# Fitting a nanobody to a bacterial thioredoxin

A phenylalanine ends the chain of this Endozoicomonadaceae thioredoxin, and its aromatic ring lies at the edge of a site formed by helices and neighbouring loops. The binder is a nanobody, numbered sequentially along its chain rather than by an antibody convention. All structures and binding effects here are computed, so experiments might show something different.

Target sequence: MSVIELNDYDHFKNIKSQSDWVLLDFWASWCGPCKMMLPILDKVSEAYIGTVTTIKANVDELQPLASEFNIRGVPTLILLHKGNMVDQLVGAHPEKAVHQWLSQHIF

Starting nanobody: QVQLQESGGGLVQAGGSLRLSCAASGNIFRNSYMGWYRQAPGKEREFVAAIYSEDVTDYADSVKGRFTISRDNAKNTVYLQMNSLKPEDTAVYYCASGVRRYWGQGTQVTVSS

Predicted structure:
Amino acid sequence: MSVIELNDYDHFKNIKSQSDWVLLDFWASWCGPCKMMLPILDKVSEAYIGTVTTIKANVDELQPLASEFNIRGVPTLILLHKGNMVDQLVGAHPEKAVHQWLSQHIF
Amino acid sequence: QVQLQESGGGLVQAGGSLRLSCAASGNIFRNSYMGWYRQAPGKEREFVAAIYSEDVTDYADSVKGRFTISRDNAKNTVYLQMNSLKPEDTAVYYCASGVRRYWGQGTQVTVSS
């Protein structure tokens, strides 16, 4: 599994300090569209091994983190570069859209 | 270490065809994001085509129907078949991998009118 589930805020801080690119998925168990994104996120994380560290955060378990990024709905993808937010993708999207969005920043 | 080597570029007349190859080494190739990009003199690098996830493909609008990306996992190679070439396709074509974010050195494609 190349997608990391965040345990707590310190886990996020550690990953952020060690990774050049971070793809952060905010999700919730009550969010139907979020479940559509999980297999897409698995495929995207495999496509960028060694380039992008892919993590997911349950908004109900990590509310301070969701607040830090002003998360207003799920699913929401946040892209970080060197610890700084560079873009977000709100809502559920097909795999091609996620690849297009991510690759335009990486390449 | 991933290394990418493009080949197959050259000079061709408009309407002609070329097949570019990108040989990759030492990586997990099967599900890797592999892309083709191009850069004409004085212009920004632009997306051409990509292949990922069980051979799912994506193309820039300007090349749809004319270019085909494919890969041969046994040879660890990605191809770009370019048909119905136009002078505006003239550029250096680069192969790129999402695994460890590598670029090839590029191969020149020149389409004369």

Each round makes replacements in the running best, which at first is the starting nanobody.

## Round 1

Problem: Binder Y33 in CDR1 lies against target Y48, S103 and F107 and shares a backbone hydrogen bond with target A47. Binder S97 in CDR3 only grazes F107. Is Y33->W + S97->G predicted to bind more strongly?

Solution: No, it appears to bind far more weakly, and no reliable placement emerges. Tryptophan may crowd the site, or glycine may loosen CDR3; their effects cannot be separated.

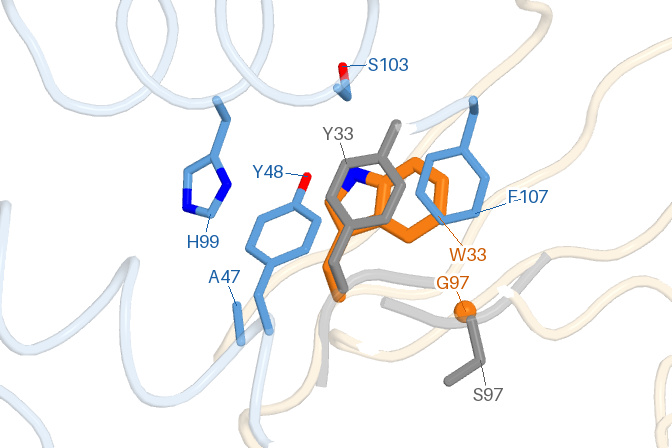
Y33->W + S97->G on the earlier pose near target A47, Y48, S103 and F107, with old side chains gray, new ones orange and target residues blue. In every panel, a dashed line is a polar contact in that particular model; some don't hold up in repeat predictions, and the text doesn't count them.

## Round 2

Problem: Binder Y52 in CDR2 rests on target E95, K96 and H99, while binder S97 brushes target F107. Does Y52->G + S97->F improve complementarity?

Solution: No, predicted binding worsens sharply, and the complex is uncertain. Losing a ring against the target helix or adding one in CDR3 could each be responsible.

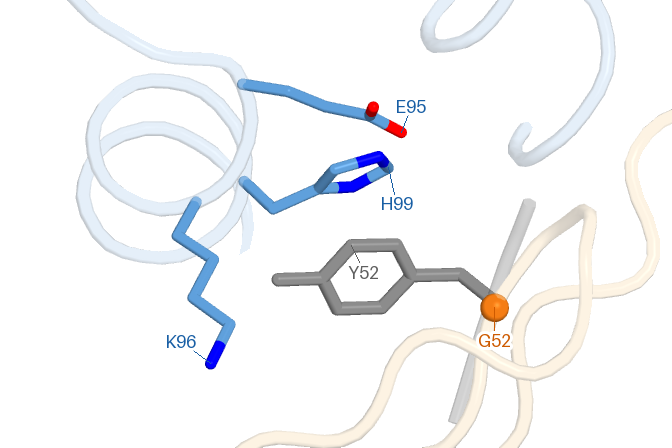
Y52->G laid onto the earlier pose, with target E95, K96 and H99.

## Round 3

Problem: Binder G98 in CDR3 hydrogen-bonds through its backbone to target T51. I need a binder at least as good as the running best. Does G98->D clear that bar?

Solution: No, it is predicted to fall far short, with no dependable docking. Glycine probably allows a close approach that leaves no room for a charged side chain.

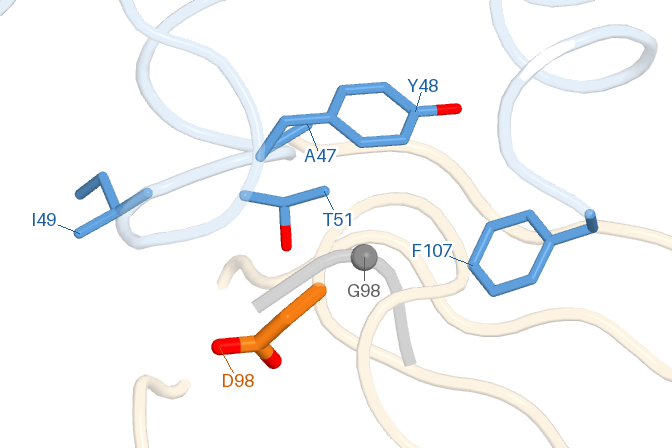
G98->D laid onto the earlier pose, near target A47, Y48, I49, T51 and F107.

## Round 4

Problem: Binder Y33 bridges target A47, Y48, S103 and F107. Is Y33->S predicted to bind more strongly?

Solution: No, it appears much weaker. Serine contacts A47 and hydrogen-bonds to Y48, but the backbone bond and the reach to S103 and F107 are gone. Binder F29 picks up target I49, while binder Y52 leaves target K96. The tyrosine ring likely fills space that serine cannot.

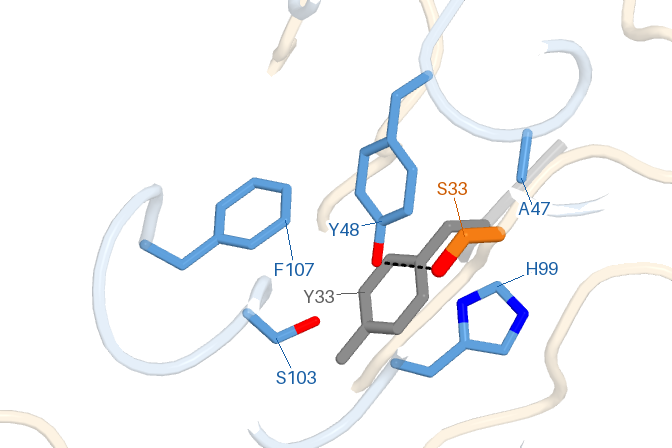
Y33->S with target A47, Y48, H99, S103 and F107.

## Round 5

Problem: Binder S53 in CDR2 hydrogen-bonds to target E95, and the backbone of binder G98 to target T51. Does S53->T + G98->D improve the fit?

Solution: No, computed binding is far worse, and the binder finds no clear position. G98->D does this alone, so little can be learned about threonine.

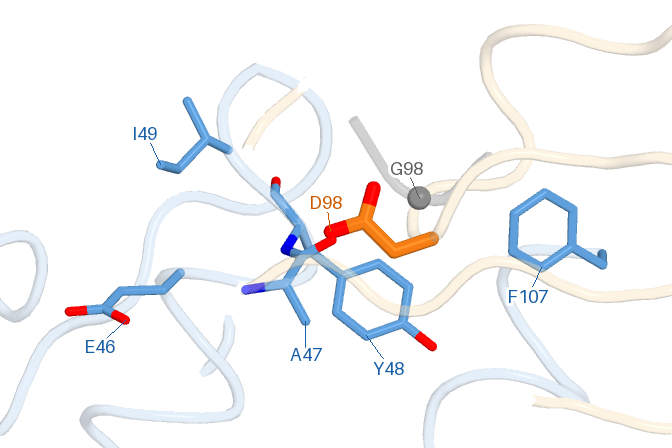
G98->D laid onto the earlier pose, near target E46, A47, Y48, I49 and F107.

## Round 6

Problem: Binder R100 in CDR3 makes backbone hydrogen bonds with target I49 and T51. Does R100->S at least match the running best?

Solution: Yes, it is predicted to surpass it and becomes the running best. Serine only skims T51, and binder R101 loses its backbone bond to T51 and its packing on target I106. These losses do not explain the gain. Possibly the long, charged arginine costs more to accommodate than its backbone bonds repay.

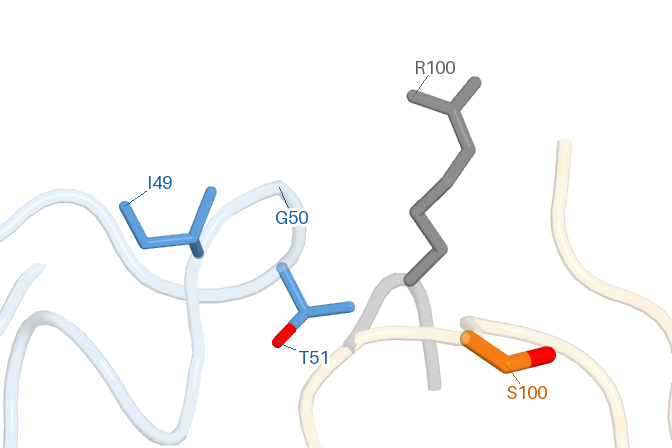
R100->S beside target I49, G50 and T51.

## Round 7

Problem: Binder S32 in CDR1 lightly touches target A47, and binder R101 in CDR3 leans on target T51. Is S32->N + R101->L predicted to bind more strongly?

Solution: No, it appears far weaker, with no trustworthy arrangement of the pair. Asparagine adds polar bulk and leucine removes a charge, and either might be the cause.

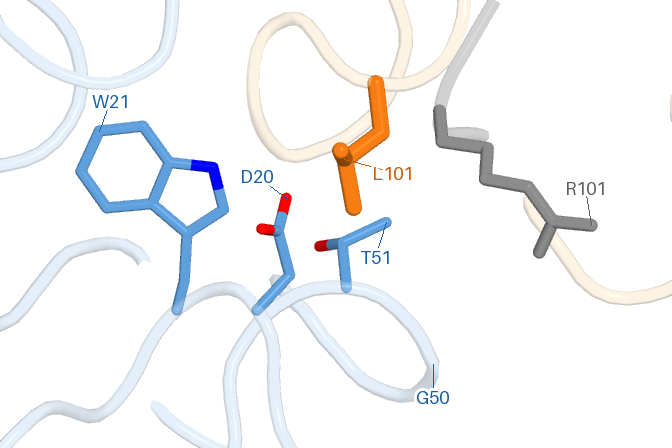
R101->L laid onto the earlier pose, near target D20, W21, G50 and T51.

## Round 8

Problem: Neither binder F29 in CDR1 nor binder V56 in CDR2 has a lasting contact with the target. Does F29->S + V56->I improve complementarity?

Solution: Yes, predicted binding improves, and both replacements are carried forward. S29 now grazes target E46, and I56 brushes target E95 and K96. Shedding a greasy ring near a polar surface may help, as may a longer reach toward the helix, but neither can be credited alone.

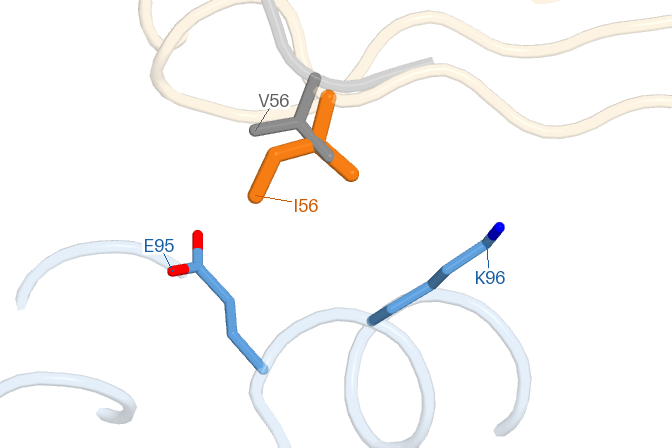
V56->I beside target E95 and K96.

## Round 9

Problem: Binder V99 in CDR3 makes glancing contact with target E46, A47, I49 and T51. I need something no worse than the running best. Does V99->A qualify?

Solution: Yes, it roughly matches it in the prediction, though the running best keeps valine. Alanine lightly touches target I49, G50 and T51, which suggests that valine's branches contribute little.

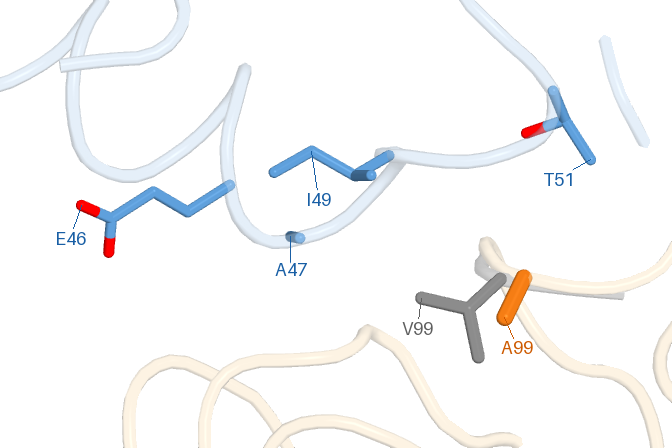
V99->A with target E46, A47, I49 and T51.

## Round 10

Problem: Binder S32 makes only faint contact with target A47. Is S32->F predicted to bind more strongly?

Solution: No, it appears comparable, and serine stays. The ring skims target E46, A47 and I49, and binder Y33 gains packing on A47. There seems to be room for a ring, but no pocket that rewards it.

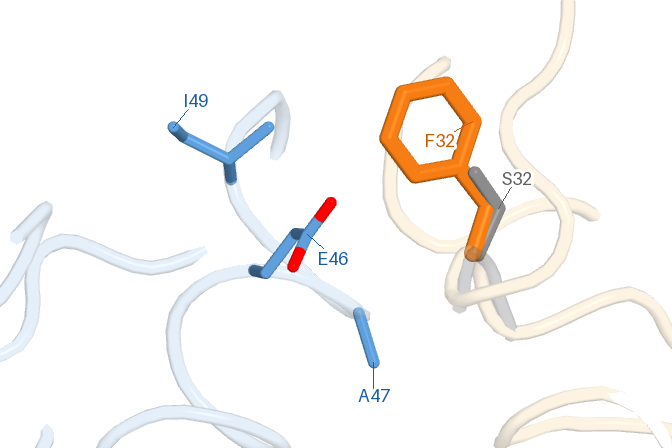
S32->F near target E46, A47 and I49.

## Round 11

Problem: Binder S97 sits at the fringe of target F107. Does S97->N improve the interface?

Solution: No, modelled binding worsens greatly. Asparagine still only grazes F107. Binder V99 gains a backbone bond to target T51, and binder R101 packs against target I106 and bonds to its backbone. The contacts do not account for the drop; serine may help to shape CDR3.

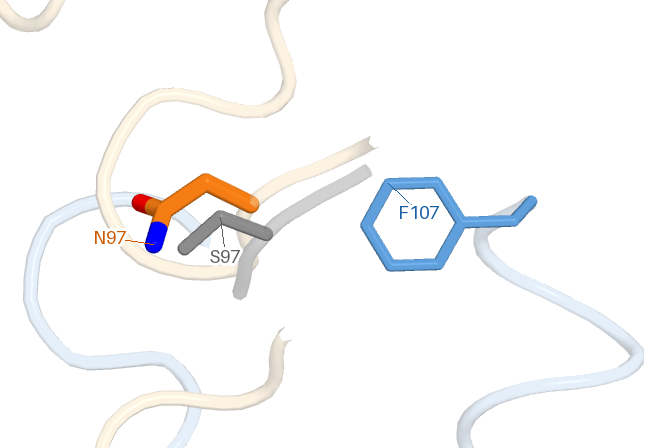
S97->N beside target F107.

## Round 12

Problem: Binder S32 brushes target A47, while binder Y33 bonds to the A47 backbone and covers target Y48, S103 and F107. Does S32->A + Y33->R hold level with the running best?

Solution: No, it is predicted to fall far below, without a convincing bound position. A flexible, charged arginine is plausibly a poor substitute for a ring among aromatic neighbours, though this round alone cannot assign the loss.

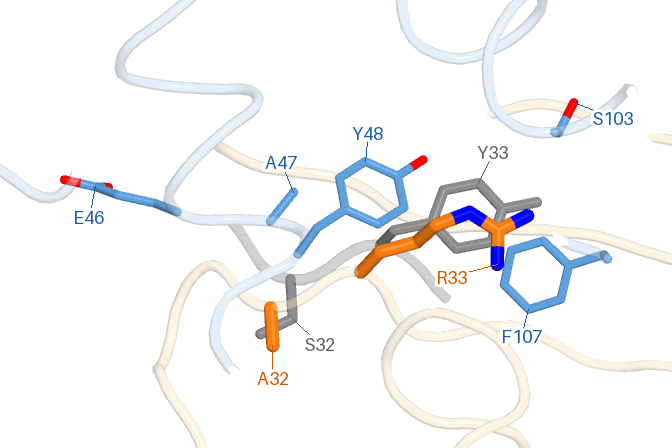
S32->A + Y33->R with target E46, A47, Y48, S103 and F107.

## Round 13

Problem: In the running best, binder S53 rests against target K43 and hydrogen-bonds to target E95 and H99. Is S53->Y predicted to bind more strongly?

Solution: No, it appears much weaker. Tyrosine keeps the K43 contact but loses the hydrogen bonds. Its hydroxyl probably sits too far from the backbone to take over from serine's.

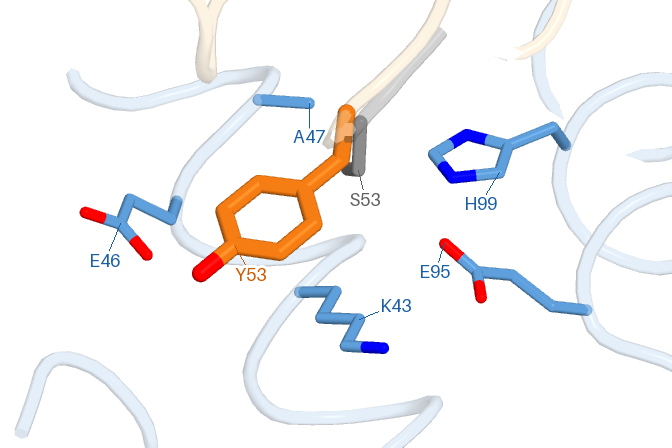
S53->Y among target K43, E46, A47, E95 and H99.

## Round 14

Problem: Binder S32 lies just within reach of target A47. Does S32->A improve complementarity?

Solution: Yes, predicted binding improves, and this becomes the running best. Alanine makes the same light contact, so the contacts offer no explanation. A methyl group may suit the nonpolar A47 better than a hydroxyl does. The result also points to Y33->R as the cause of the loss in round 12.

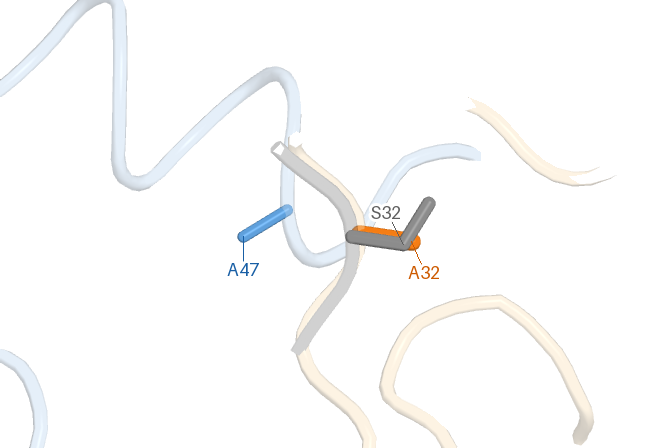
S32->A beside target A47.

## Round 15

Problem: Binder D58 in CDR2 lies against target K96 and Q100 and hydrogen-bonds to Q100. I need to match the running best or beat it. Does D58->Y do so?

Solution: No, it falls far short in the prediction. Tyrosine still contacts both residues, but the Q100 bond disappears, as does the backbone bond from binder T57 to K96. A short carboxylate likely suits an amide and a nearby lysine better than a bulky ring does.

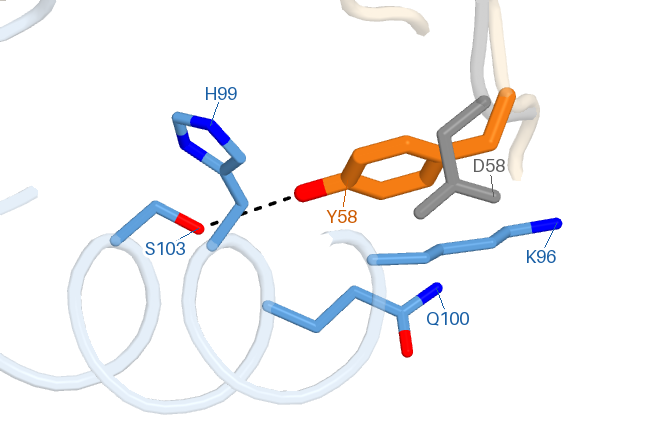
D58->Y with target K96, H99, Q100 and S103.

## Round 16

Problem: The backbone of binder T57 in CDR2 bonds to target K96, while binder D58 contacts K96 and bonds to target Q100. Is T57->I + D58->G predicted to bind more strongly?

Solution: No, it appears far weaker, and its placement is unresolved. Losing the carboxylate is a likely cause given round 15, but isoleucine may contribute.

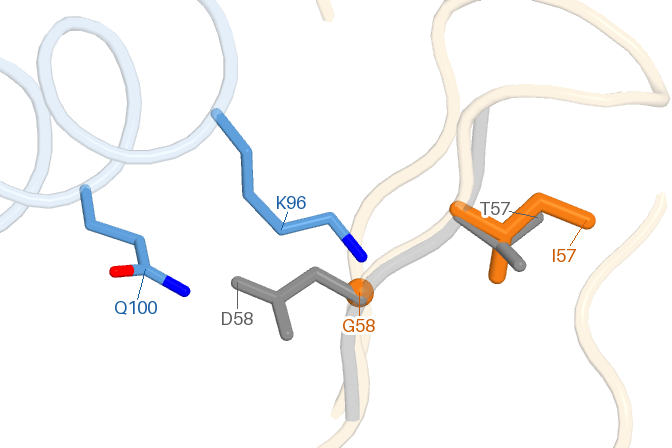
T57->I + D58->G laid onto the earlier pose, with target K96 and Q100.

## Round 17

Problem: Binder S100 only skims target T51. Does S100->R, which restores the starting residue, improve the fit?

Solution: No, computed binding worsens, and serine stays. The backbone bonds to target I49 and T51 return, and binder R101 gains packing on T51 and bonds to T51 and target I106. As in round 6, the design with more contacts here fares worse, suggesting a cost to arginine that the contacts do not show.

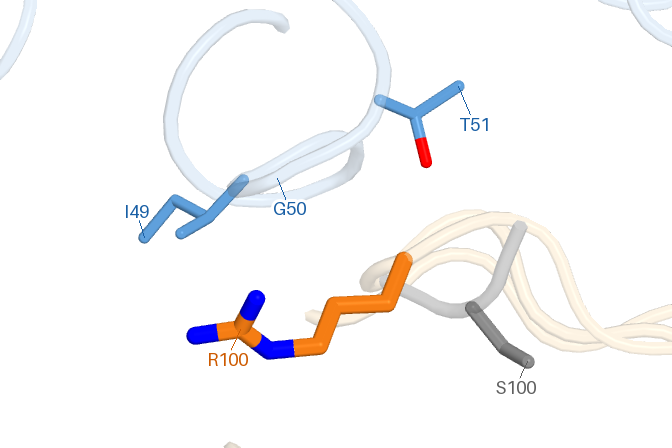
S100->R beside target I49, G50 and T51.

## Round 18

Problem: Binder Y52 now packs against target H99. Is Y52->N at least as good as the running best?

Solution: No, it is predicted to be far poorer and has no well-defined position on the target. A small amide probably cannot replace the broad face that tyrosine offers the histidine, which fits round 2 as well.

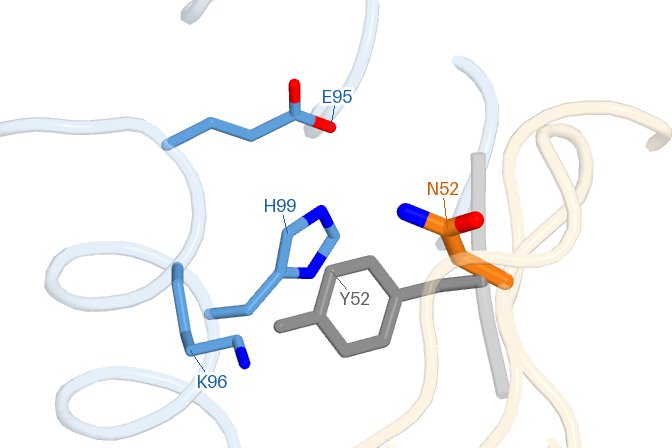
Y52->N laid onto the earlier pose, with target E95, K96 and H99.

## Round 19

Problem: Binder A32 lightly touches target A47. Is A32->L predicted to bind more strongly?

Solution: No, it appears weaker, and alanine stays. Leucine grazes target E46, A47 and I49. Binder Y33 gains packing on A47, and binder G98 forms backbone-to-backbone bonds with target G50 and T51, so the contacts leave the loss unexplained. As with phenylalanine, extra bulk seems to find nothing useful to fill.

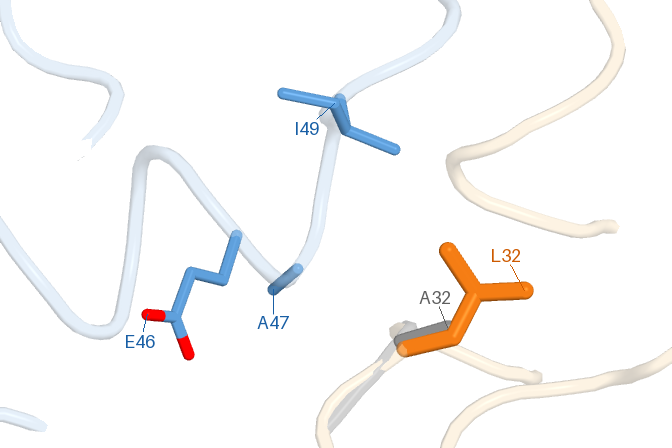
A32->L near target E46, A47 and I49.

## What this target wants from a binder

The overall best is the design from round 14, carrying F29->S + S32->A + V56->I + R100->S. It is predicted to bind far better than the starting nanobody, with a confidently modelled interface.

Final nanobody: QVQLQESGGGLVQAGGSLRLSCAASGNISRNAYMGWYRQAPGKEREFVAAIYSEDITDYADSVKGRFTISRDNAKNTVYLQMNSLKPEDTAVYYCASGVSRYWGQGTQVTVSS

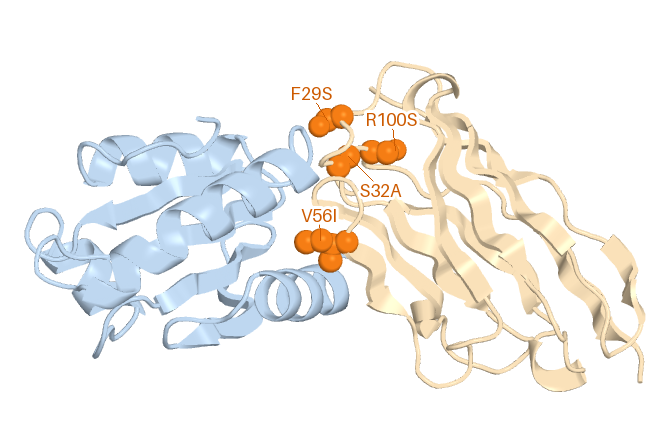
The whole final complex, with the target pale blue, the binder pale orange and the side chains that differ from the start as orange spheres.

The predictions favor an aromatic core. Binder Y33 spans target Y48, S103 and F107 and bonds to the backbone of target A47, while binder Y52 rests on target H99. Both positions appear to need their tyrosine. Binder Y37, A96 and W103 also surround target F107, and binder N31 bonds to target E46, though none of these four is varied.

Along the target helix from E95 to Q100, the predictions favor short polar side chains: binder S53 for target E95 and binder D58 for target Q100, with the backbone of binder T57 holding target K96. Tyrosine at 53 or 58 loses hydrogen bonds and is best avoided.

Near target A47 to T51, they favor small residues: alanine at binder position 32, glycine at 98 and serine at 100, with serine also kept at nearby 97. Position 99 accepts valine or alanine, and S29 and I56 are supported only as a pair. The predictions disfavor leucine at 32, asparagine at 97, aspartate at 98 and arginine at 100. Added contacts along CDR3 are a poor guide here, since several variants gain them and are still predicted to bind more weakly.